Fitting a helical minibinder to a Streptomyces protein surface

A surface that mixes exposed backbone, nonpolar side chains and acidic groups poses a problem for a binder, which has to cover the greasy parts while giving polar atoms partners to replace the water they lose. Our target, a peptidoglycan binding-like domain-containing protein from Streptomyces, presents such a site. The sequence used may be one domain of it.

Target sequence: MNTYKRFRRTAMATVLAGGAVLGGFTATGAAHASEDTGVVDGSGNTHDDWGDEGTLKKGDEGSTVALWQTVLMADGAYWKDSEGTLQQFTEDDISGEYDSRTASATKYWQMGKGLDQTGKANPDCFSYADDNLGTVNKKGKIVYEGAVDDVTFKRKTVAGYDEQVYYVDYDDSYVPATY

Starting minibinder, 74 residues: MRERLKEKLRKKLEHFEKNMDNPVDAAAYAFHLSYQKQSEEEKELLREIMEEIMKELGYTDEQIKEVEEKLEKQ

Predicted starting complex, target first:
């Protein structure tokens, strides 16, 4: 009997007191959501929403990768190309694929924060980044106040999830930030 | 205010110089993170402070111009 990756992560443990309702888990038909994928989520004060997020690294893909790439752009991360020239991480680099550009930009982002320059977007990275989240407004919008640009995420209640789910603007629509 | 800002920026540049191979790139990145969201008036003050820091750290006039061009390209 394996505990599913999402429910075994600290987010599930954090929510057990208030949100681990067995009916909610099973009532949504969300076997895939509870077992196959995790999401970026949170509730209450936004500055601790991302503290329990998983690690993203080269080779990963999905909308949570796009969320992290959006953070890299908003915070003005540089990355080093194959010729050794520094480039700015831009909207065009938000691909949803954690490629070598994303790993390089993450190292420069970590350098700017004084973190270990691993090139992996680990829980510490997300925990530092969520300090730049504003408040959620009545429409579910939340501004990430990056070092060089502001970007908008959404945080919405979604059936089958114990906390509100973050949405990222990816391919001209807001999609849930899934791992 | 000016003196505190200058010291903060100098320390950031020195940190990036330790972690990057090219001093022009280090300065461009260190200042980029503080420069882009400012009003034009604030940017002028920052340029003065950044030039002072770079001169004190031994950057050439050509290097300073290159840094400033990179920052304006944003």
């Amino acid at each position: 009997m394996n505990t599913y990756k999402r429910f075994r992560r600290t987010a599930m443990a954090t929510v057990l007191a208030g949100g681990a309702v067995l009916g909610g888990f099973t009532a949504t038909g969300a076997a895939h959501a509870s077992e196959d994928t995790g999401v970026v989520d949170g509730s209450g004060n936004t500055h601790d929403d991302w503290g329990d997020e998983g690690t993203l690294k080269k080779g990963d893909e999905g909308s949570t990768v796009a969320l992290w790439q959006t953070v890299l752009m908003a915070d003005g991360a540089y990355w080093k190309d194959s010729e050794g020239t520094l480039q700015q991480f831009t909207e065009d680099d938000i691909s949803g694929e954690y490629d070598s550009r994303t790993a390089s930009a993450t190292k420069y982002w970590q350098m700017g924060k004084g973190l270990d320059q691993t090139g992996k977007a680990n829980p510490d990275c997300f925990s530092y980044a969520d300090d730049n989240l504003g408040t959620v407004n009545k429409k579910g919008k939340i501004v990430y106040e990056g070092a060089v640009d502001d970007v908008t995420f959404k945080r919405k209640t979604v059936a089958g999830y114990d906390e509100q789910v973050y949405y990222v603007d990816y391919d001209d629509s807001y999609v849930p930030a899934t791992y | 205010m000016r003196e505190r800002l200058k010291e903060k920026l100098r320390k950031k540049l020195e940190h990036f110089e330790k972690n990057m191979d090219n001093p022009v790139d280090a300065a461009a990145y260190a200042f980029h993170l503080s420069y882009q969201k400012q009003s034009e008036e604030e940017k002028e003050l920052l340029r003065e402070i950044m030039e002072e820091i770079m001169k004190e750290l031994g950057y050439t006039d050509e290097q300073i111009k290159e840094v400033e061009e990179k920052l304006e390209k944003q």

Every structure and every shift in binding described here is a computed prediction, unchecked by experiment.

At the start, the binder's first helix lays His15, Phe16 and Asn19 against target Met111. Its second helix runs past target Gly76, Tyr78, Tyr108 and Val148, and the following loop reaches target Asp150. Each design is made from the best so far, called the template, and compared with it. Mutations are always in the binder.

The first design combines Leu33→Asn with Lys37→Arg and ranks far worse. In the template, Leu33 on the second helix rests on target Gly76. Lys37, in the loop, hydrogen-bonds to the backbone of target Gly146, lies along Ala147 and Val148, and forms a salt bridge with Asp150. The model cannot place the variant reliably, and the two mutations cannot be judged separately.

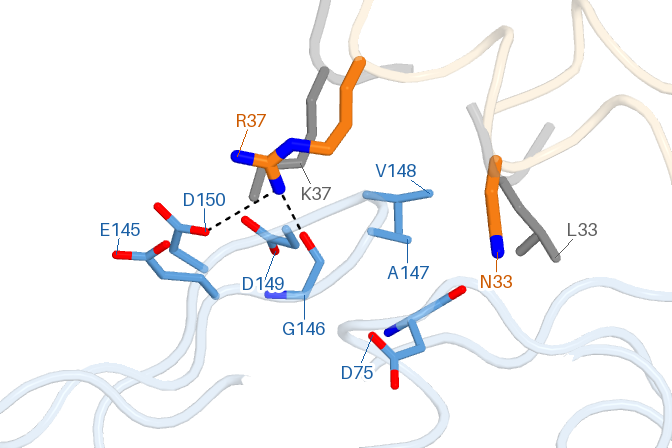
Leu33→Asn and Lys37→Arg near target Asp75, Gly146 and Asp150, with old side chains gray, new ones orange and target residues blue. Throughout, dashed lines are the polar contacts of just the one model drawn; the text goes by what most predictions agree on, which may be fewer bonds.

Met20→Arg with Ala28→Leu comes out far behind in the prediction. Binder Met20, in the loop between the first two helices, nestles against target Tyr108 and Met111, while Ala28 on the second helix grazes target Tyr78. A charge may be unwelcome in the methionine's nonpolar setting, though there is no dependable structure to check.

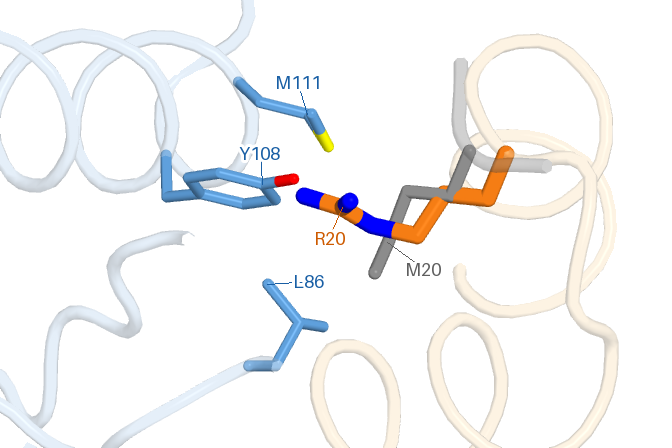
Met20→Arg laid onto the template's pose, beside target Leu86, Tyr108 and Met111.

Lys11→Glu leaves the ranking about the same and is not kept. Neither side chain at this first-helix position touches the target steadily, which may be why reversing the charge matters so little.

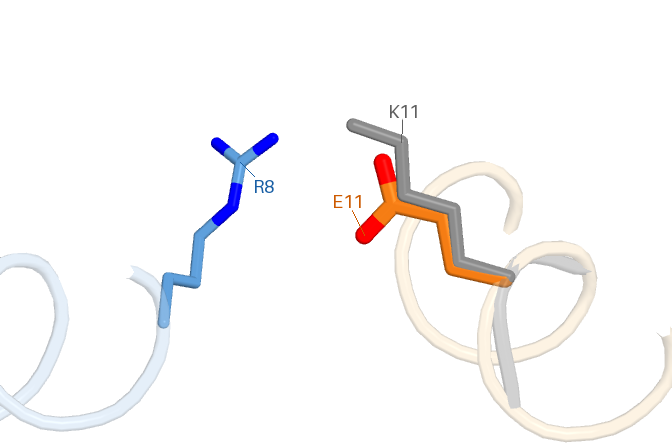
Lys11→Glu and target Arg8, with the old binder laid onto the new pose.

Lys8→Glu with Ala28→Leu ranks better, and both mutations enter the template. Position 8, on the first helix, has no lasting target contact before or after. Leu28 now packs against target Tyr78, which alanine hardly reached. Covering more of that ring is a plausible gain, but the charge change could also contribute. Since Leu28 is tolerated here, Met20→Arg becomes the likelier cause of the earlier loss.

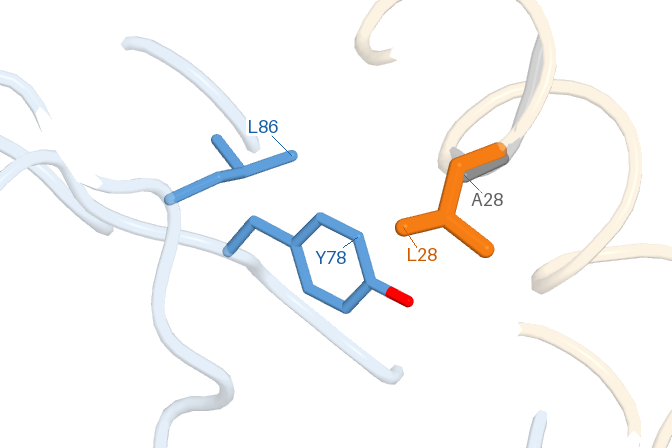
Ala28→Leu beside target Tyr78 and Leu86.

Lys37→Glu is predicted to destabilize the complex greatly. The template's lysine bonds to the backbone of target Gly146, runs along Ala147 to Asp149, and pairs with Asp150. No convincing pose emerges for glutamate, which cannot donate that hydrogen bond and is probably repelled by the aspartates.

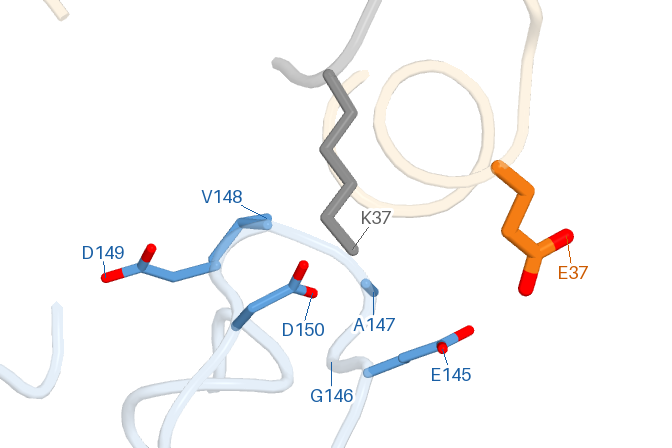
Lys37→Glu laid onto the template's pose, near target Gly146, Asp149 and Asp150.

With Leu28→Tyr and Gln74→Glu, the design is much less likely to bind, by the model. Leu28 had leaned on target Tyr78, and Gln74, at the binder's end, had hydrogen-bonded to target Tyr78 and Gln88. The new arrangement is uncertain. Tyrosine may be too bulky, or the loss of glutamine's donor group may matter, or both.

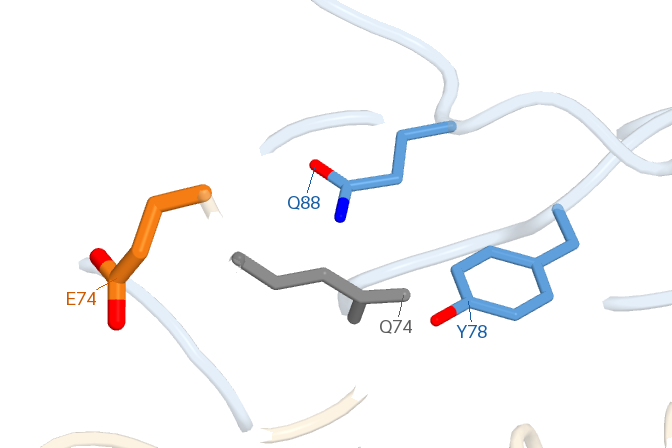
Gln74→Glu laid onto the template's pose, beside target Tyr78 and Gln88.

Asp25→Tyr ranks far worse. This second-helix aspartate touches target Leu86, a nonpolar neighbor that might seem to welcome a ring. The variant has no reliable placement, and the old contact does not explain the loss.

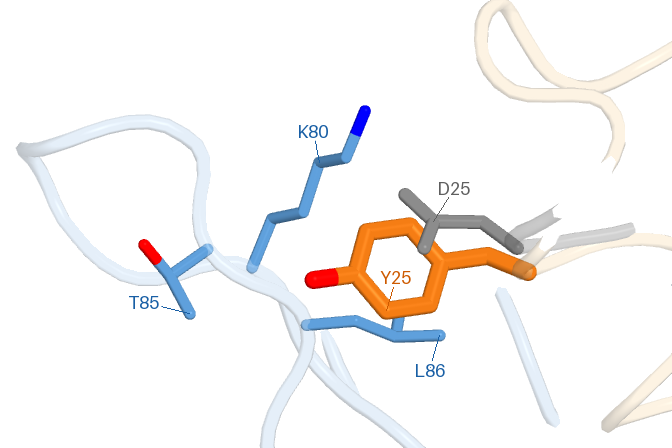
Asp25→Tyr laid onto the template's pose, near target Lys80, Thr85 and Leu86.

Leu33→Arg falls far behind in the prediction. Leucine covers target Gly76, and since glycine has no side chain, this means lying close against backbone. Arginine, for which the model settles on no pose, probably brings too much length and charge to that spot.

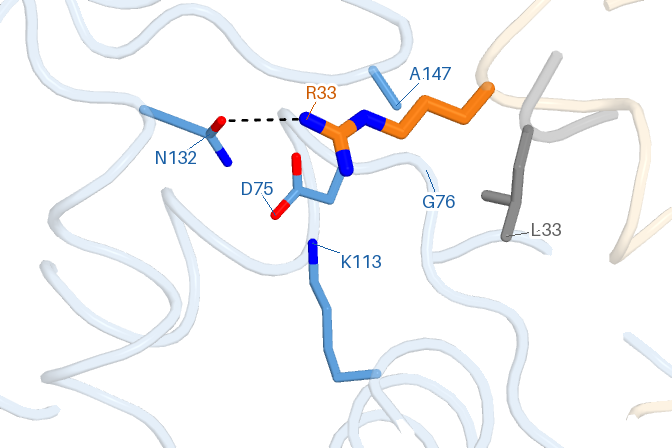
Leu33→Arg with target Asp75, Gly76, Lys113 and Ala147.

Tyr29→Phe makes binding much less likely, by the model. From the second helix, Tyr29 packs against target Ala77, Tyr78 and Tyr108 and hydrogen-bonds to the backbone of Tyr108. Phenylalanine lacks only the hydroxyl, yet the binder can no longer be placed with confidence. That suggests the hydrogen bond anchors the ring.

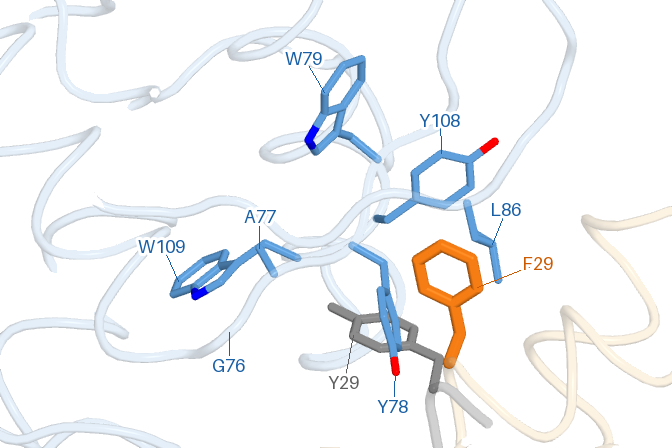
Tyr29→Phe among target Ala77, Tyr78, Tyr108 and Trp109.

Tyr29→Ser also ranks far worse and yields no trustworthy structure. Serine has a hydroxyl, but is presumably too short to reach the backbone of target Tyr108 or fill the ring's space. Together, the two substitutions imply that this position needs both ring and hydroxyl.

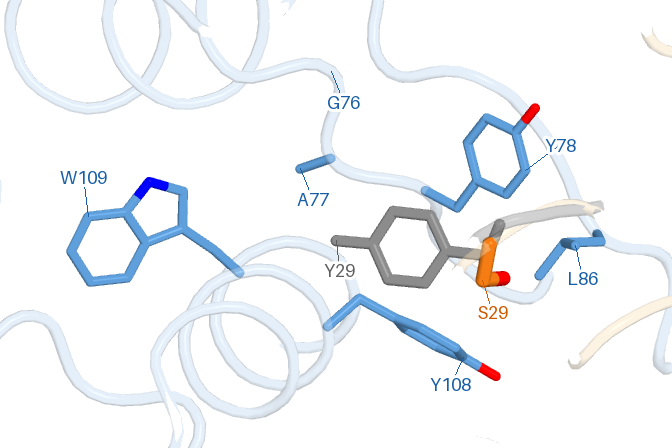
Tyr29→Ser laid onto the template's pose, among target Ala77, Tyr78 and Tyr108.

Leu33→Ile comes out about level in the prediction, so the template keeps leucine. Isoleucine trades packing on target Gly76 for glancing contact with Asp75, Gly76, Ala147 and Val148. A different shape seems acceptable when size and nonpolar character are preserved.

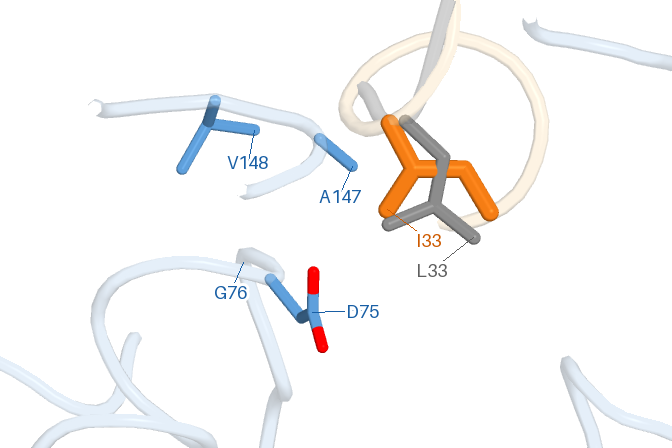
Leu33→Ile near target Asp75, Gly76, Ala147 and Val148, with the old binder laid onto the new pose.

Together, Leu28→Ile and His32→Asn are predicted to destabilize the complex severely. Ile28 still meets target Tyr78. His32, on the second helix, had spanned target Gly76, Tyr78 and Val148, whereas asparagine packs only on Tyr78 and hydrogen-bonds to it and to Gln88. Binder Gln74 meanwhile loses its bond to target Gln88. The new hydrogen bonds may fail to repay the lost contacts, although neither mutation is tested alone.

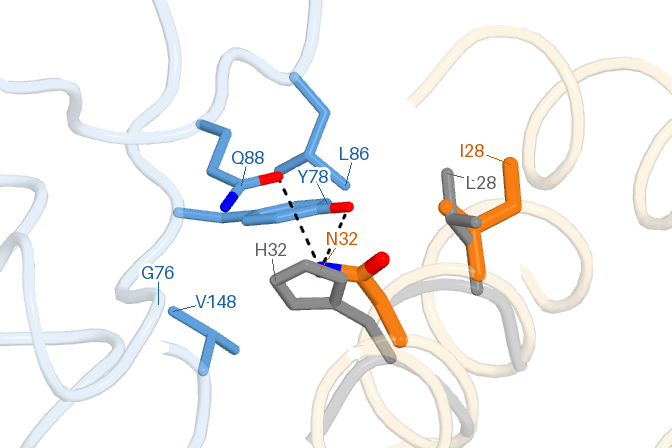
Leu28→Ile and His32→Asn with target Gly76, Tyr78, Gln88 and Val148.

Lys37→Gln ranks far worse. Glutamine can donate a hydrogen bond but cannot replace the salt bridge to target Asp150, and its pose is unresolved. Because a neutral residue fares badly as well as an acidic one, the positive charge itself probably matters.

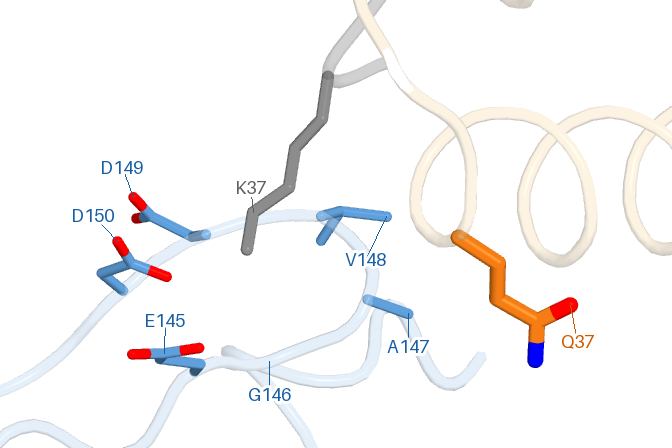
Lys37→Gln laid onto the template's pose, near target Gly146, Val148 and Asp150.

Leu33→Lys leaves the design much less likely to bind, by the model. No clear arrangement replaces leucine's contact with target Gly76. As with arginine, the likely cost is burying a charge where leucine or isoleucine sits comfortably.

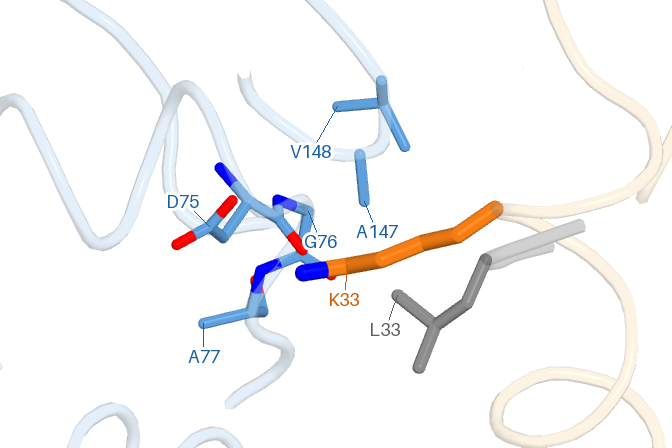
Leu33→Lys laid onto the template's pose, near target Asp75, Gly76 and Val148.

Asn19→Tyr comes out ahead in the prediction and joins the template. On the first helix, asparagine had touched target Met111 and hydrogen-bonded to Gln117. Tyrosine gives up that bond and keeps the Met111 contact. Aromatic rings pack well against methionine, so a broader nonpolar face may outweigh the lost bond.

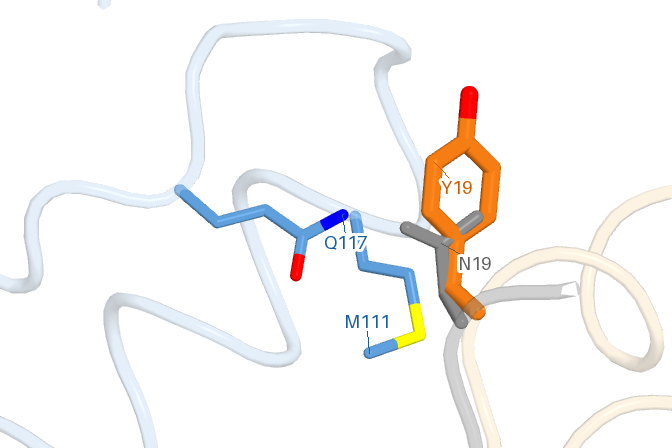
Asn19→Tyr beside target Met111 and Gln117.

Arg4→Glu ranks worse and is dropped. Neither residue at this first-helix position holds a contact with the target. Elsewhere, binder Tyr19 gains packing on target Gln117, and binder His32 gains a hydrogen bond to the backbone of target Gly76, so the contacts do not account for the decline.

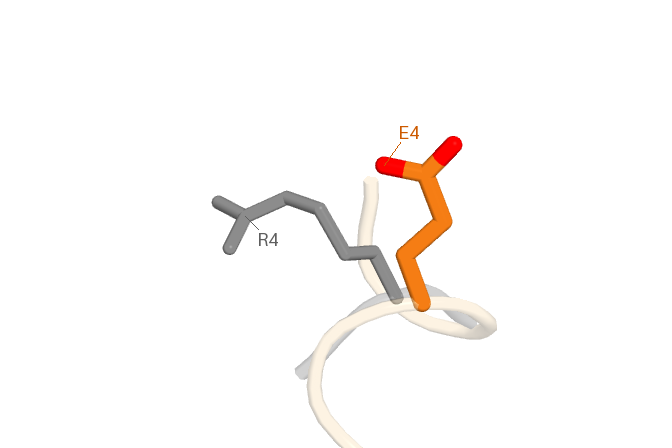
Arg4→Glu, with the old binder laid onto the new pose and no target residue close enough to draw.

Leu28→Trp is predicted to destabilize the complex greatly. In the current template, Leu28 only brushes target Tyr78, which might suggest room to grow. Tryptophan, however, gives no credible pose. Crowding is a reasonable inference, and would also fit the design containing Tyr28.

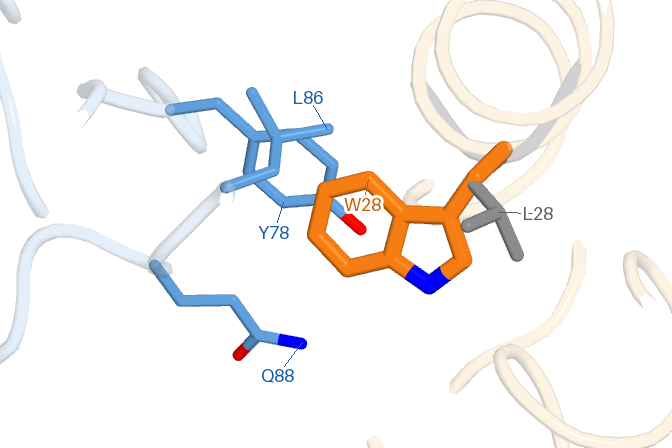
Leu28→Trp laid onto the template's pose, near target Tyr78, Leu86 and Gln88.

The best design overall carries Lys8→Glu, Ala28→Leu and Asn19→Tyr. It ranks better than the start, and its interface is predicted with confidence.

Final sequence: MRERLKEELRKKLEHFEKYMDNPVDAALYAFHLSYQKQSEEEKELLREIMEEIMKELGYTDEQIKEVEEKLEKQ

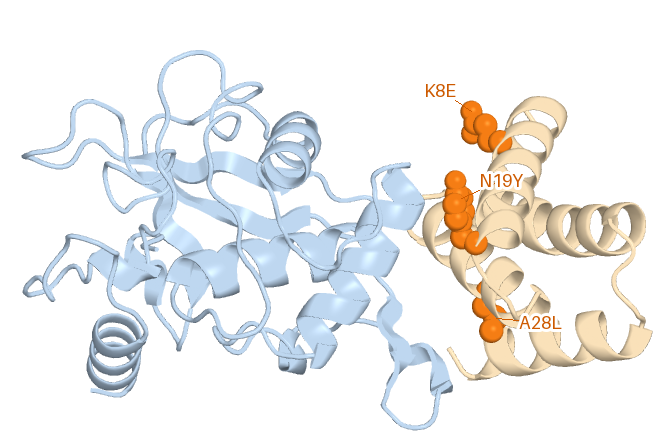
The whole final complex, with the target pale blue, the binder pale orange, and the changed side chains Glu8, Leu28 and Tyr19 as orange spheres.

The predictions favor a binder with two precise polar anchors: a tyrosine at 29 that reaches the backbone of target Tyr108, and a lysine at 37 that meets target Gly146 and Asp150. Around these they favor fitted packing, with leucine or isoleucine at 33 over target Gly76 and tyrosine at 19 on target Met111, alongside the binder's unvaried His15 and Phe16. Paired mutations give more tentative support to binder Met20, His32 and a medium-sized leucine at 28, and Asp25 is preferred to tyrosine for unclear reasons. By the model, the things to avoid are positive charge at 33 and probably 20, large rings at 28, removal of either ring or hydroxyl at 29, and loss of the positive charge at 37.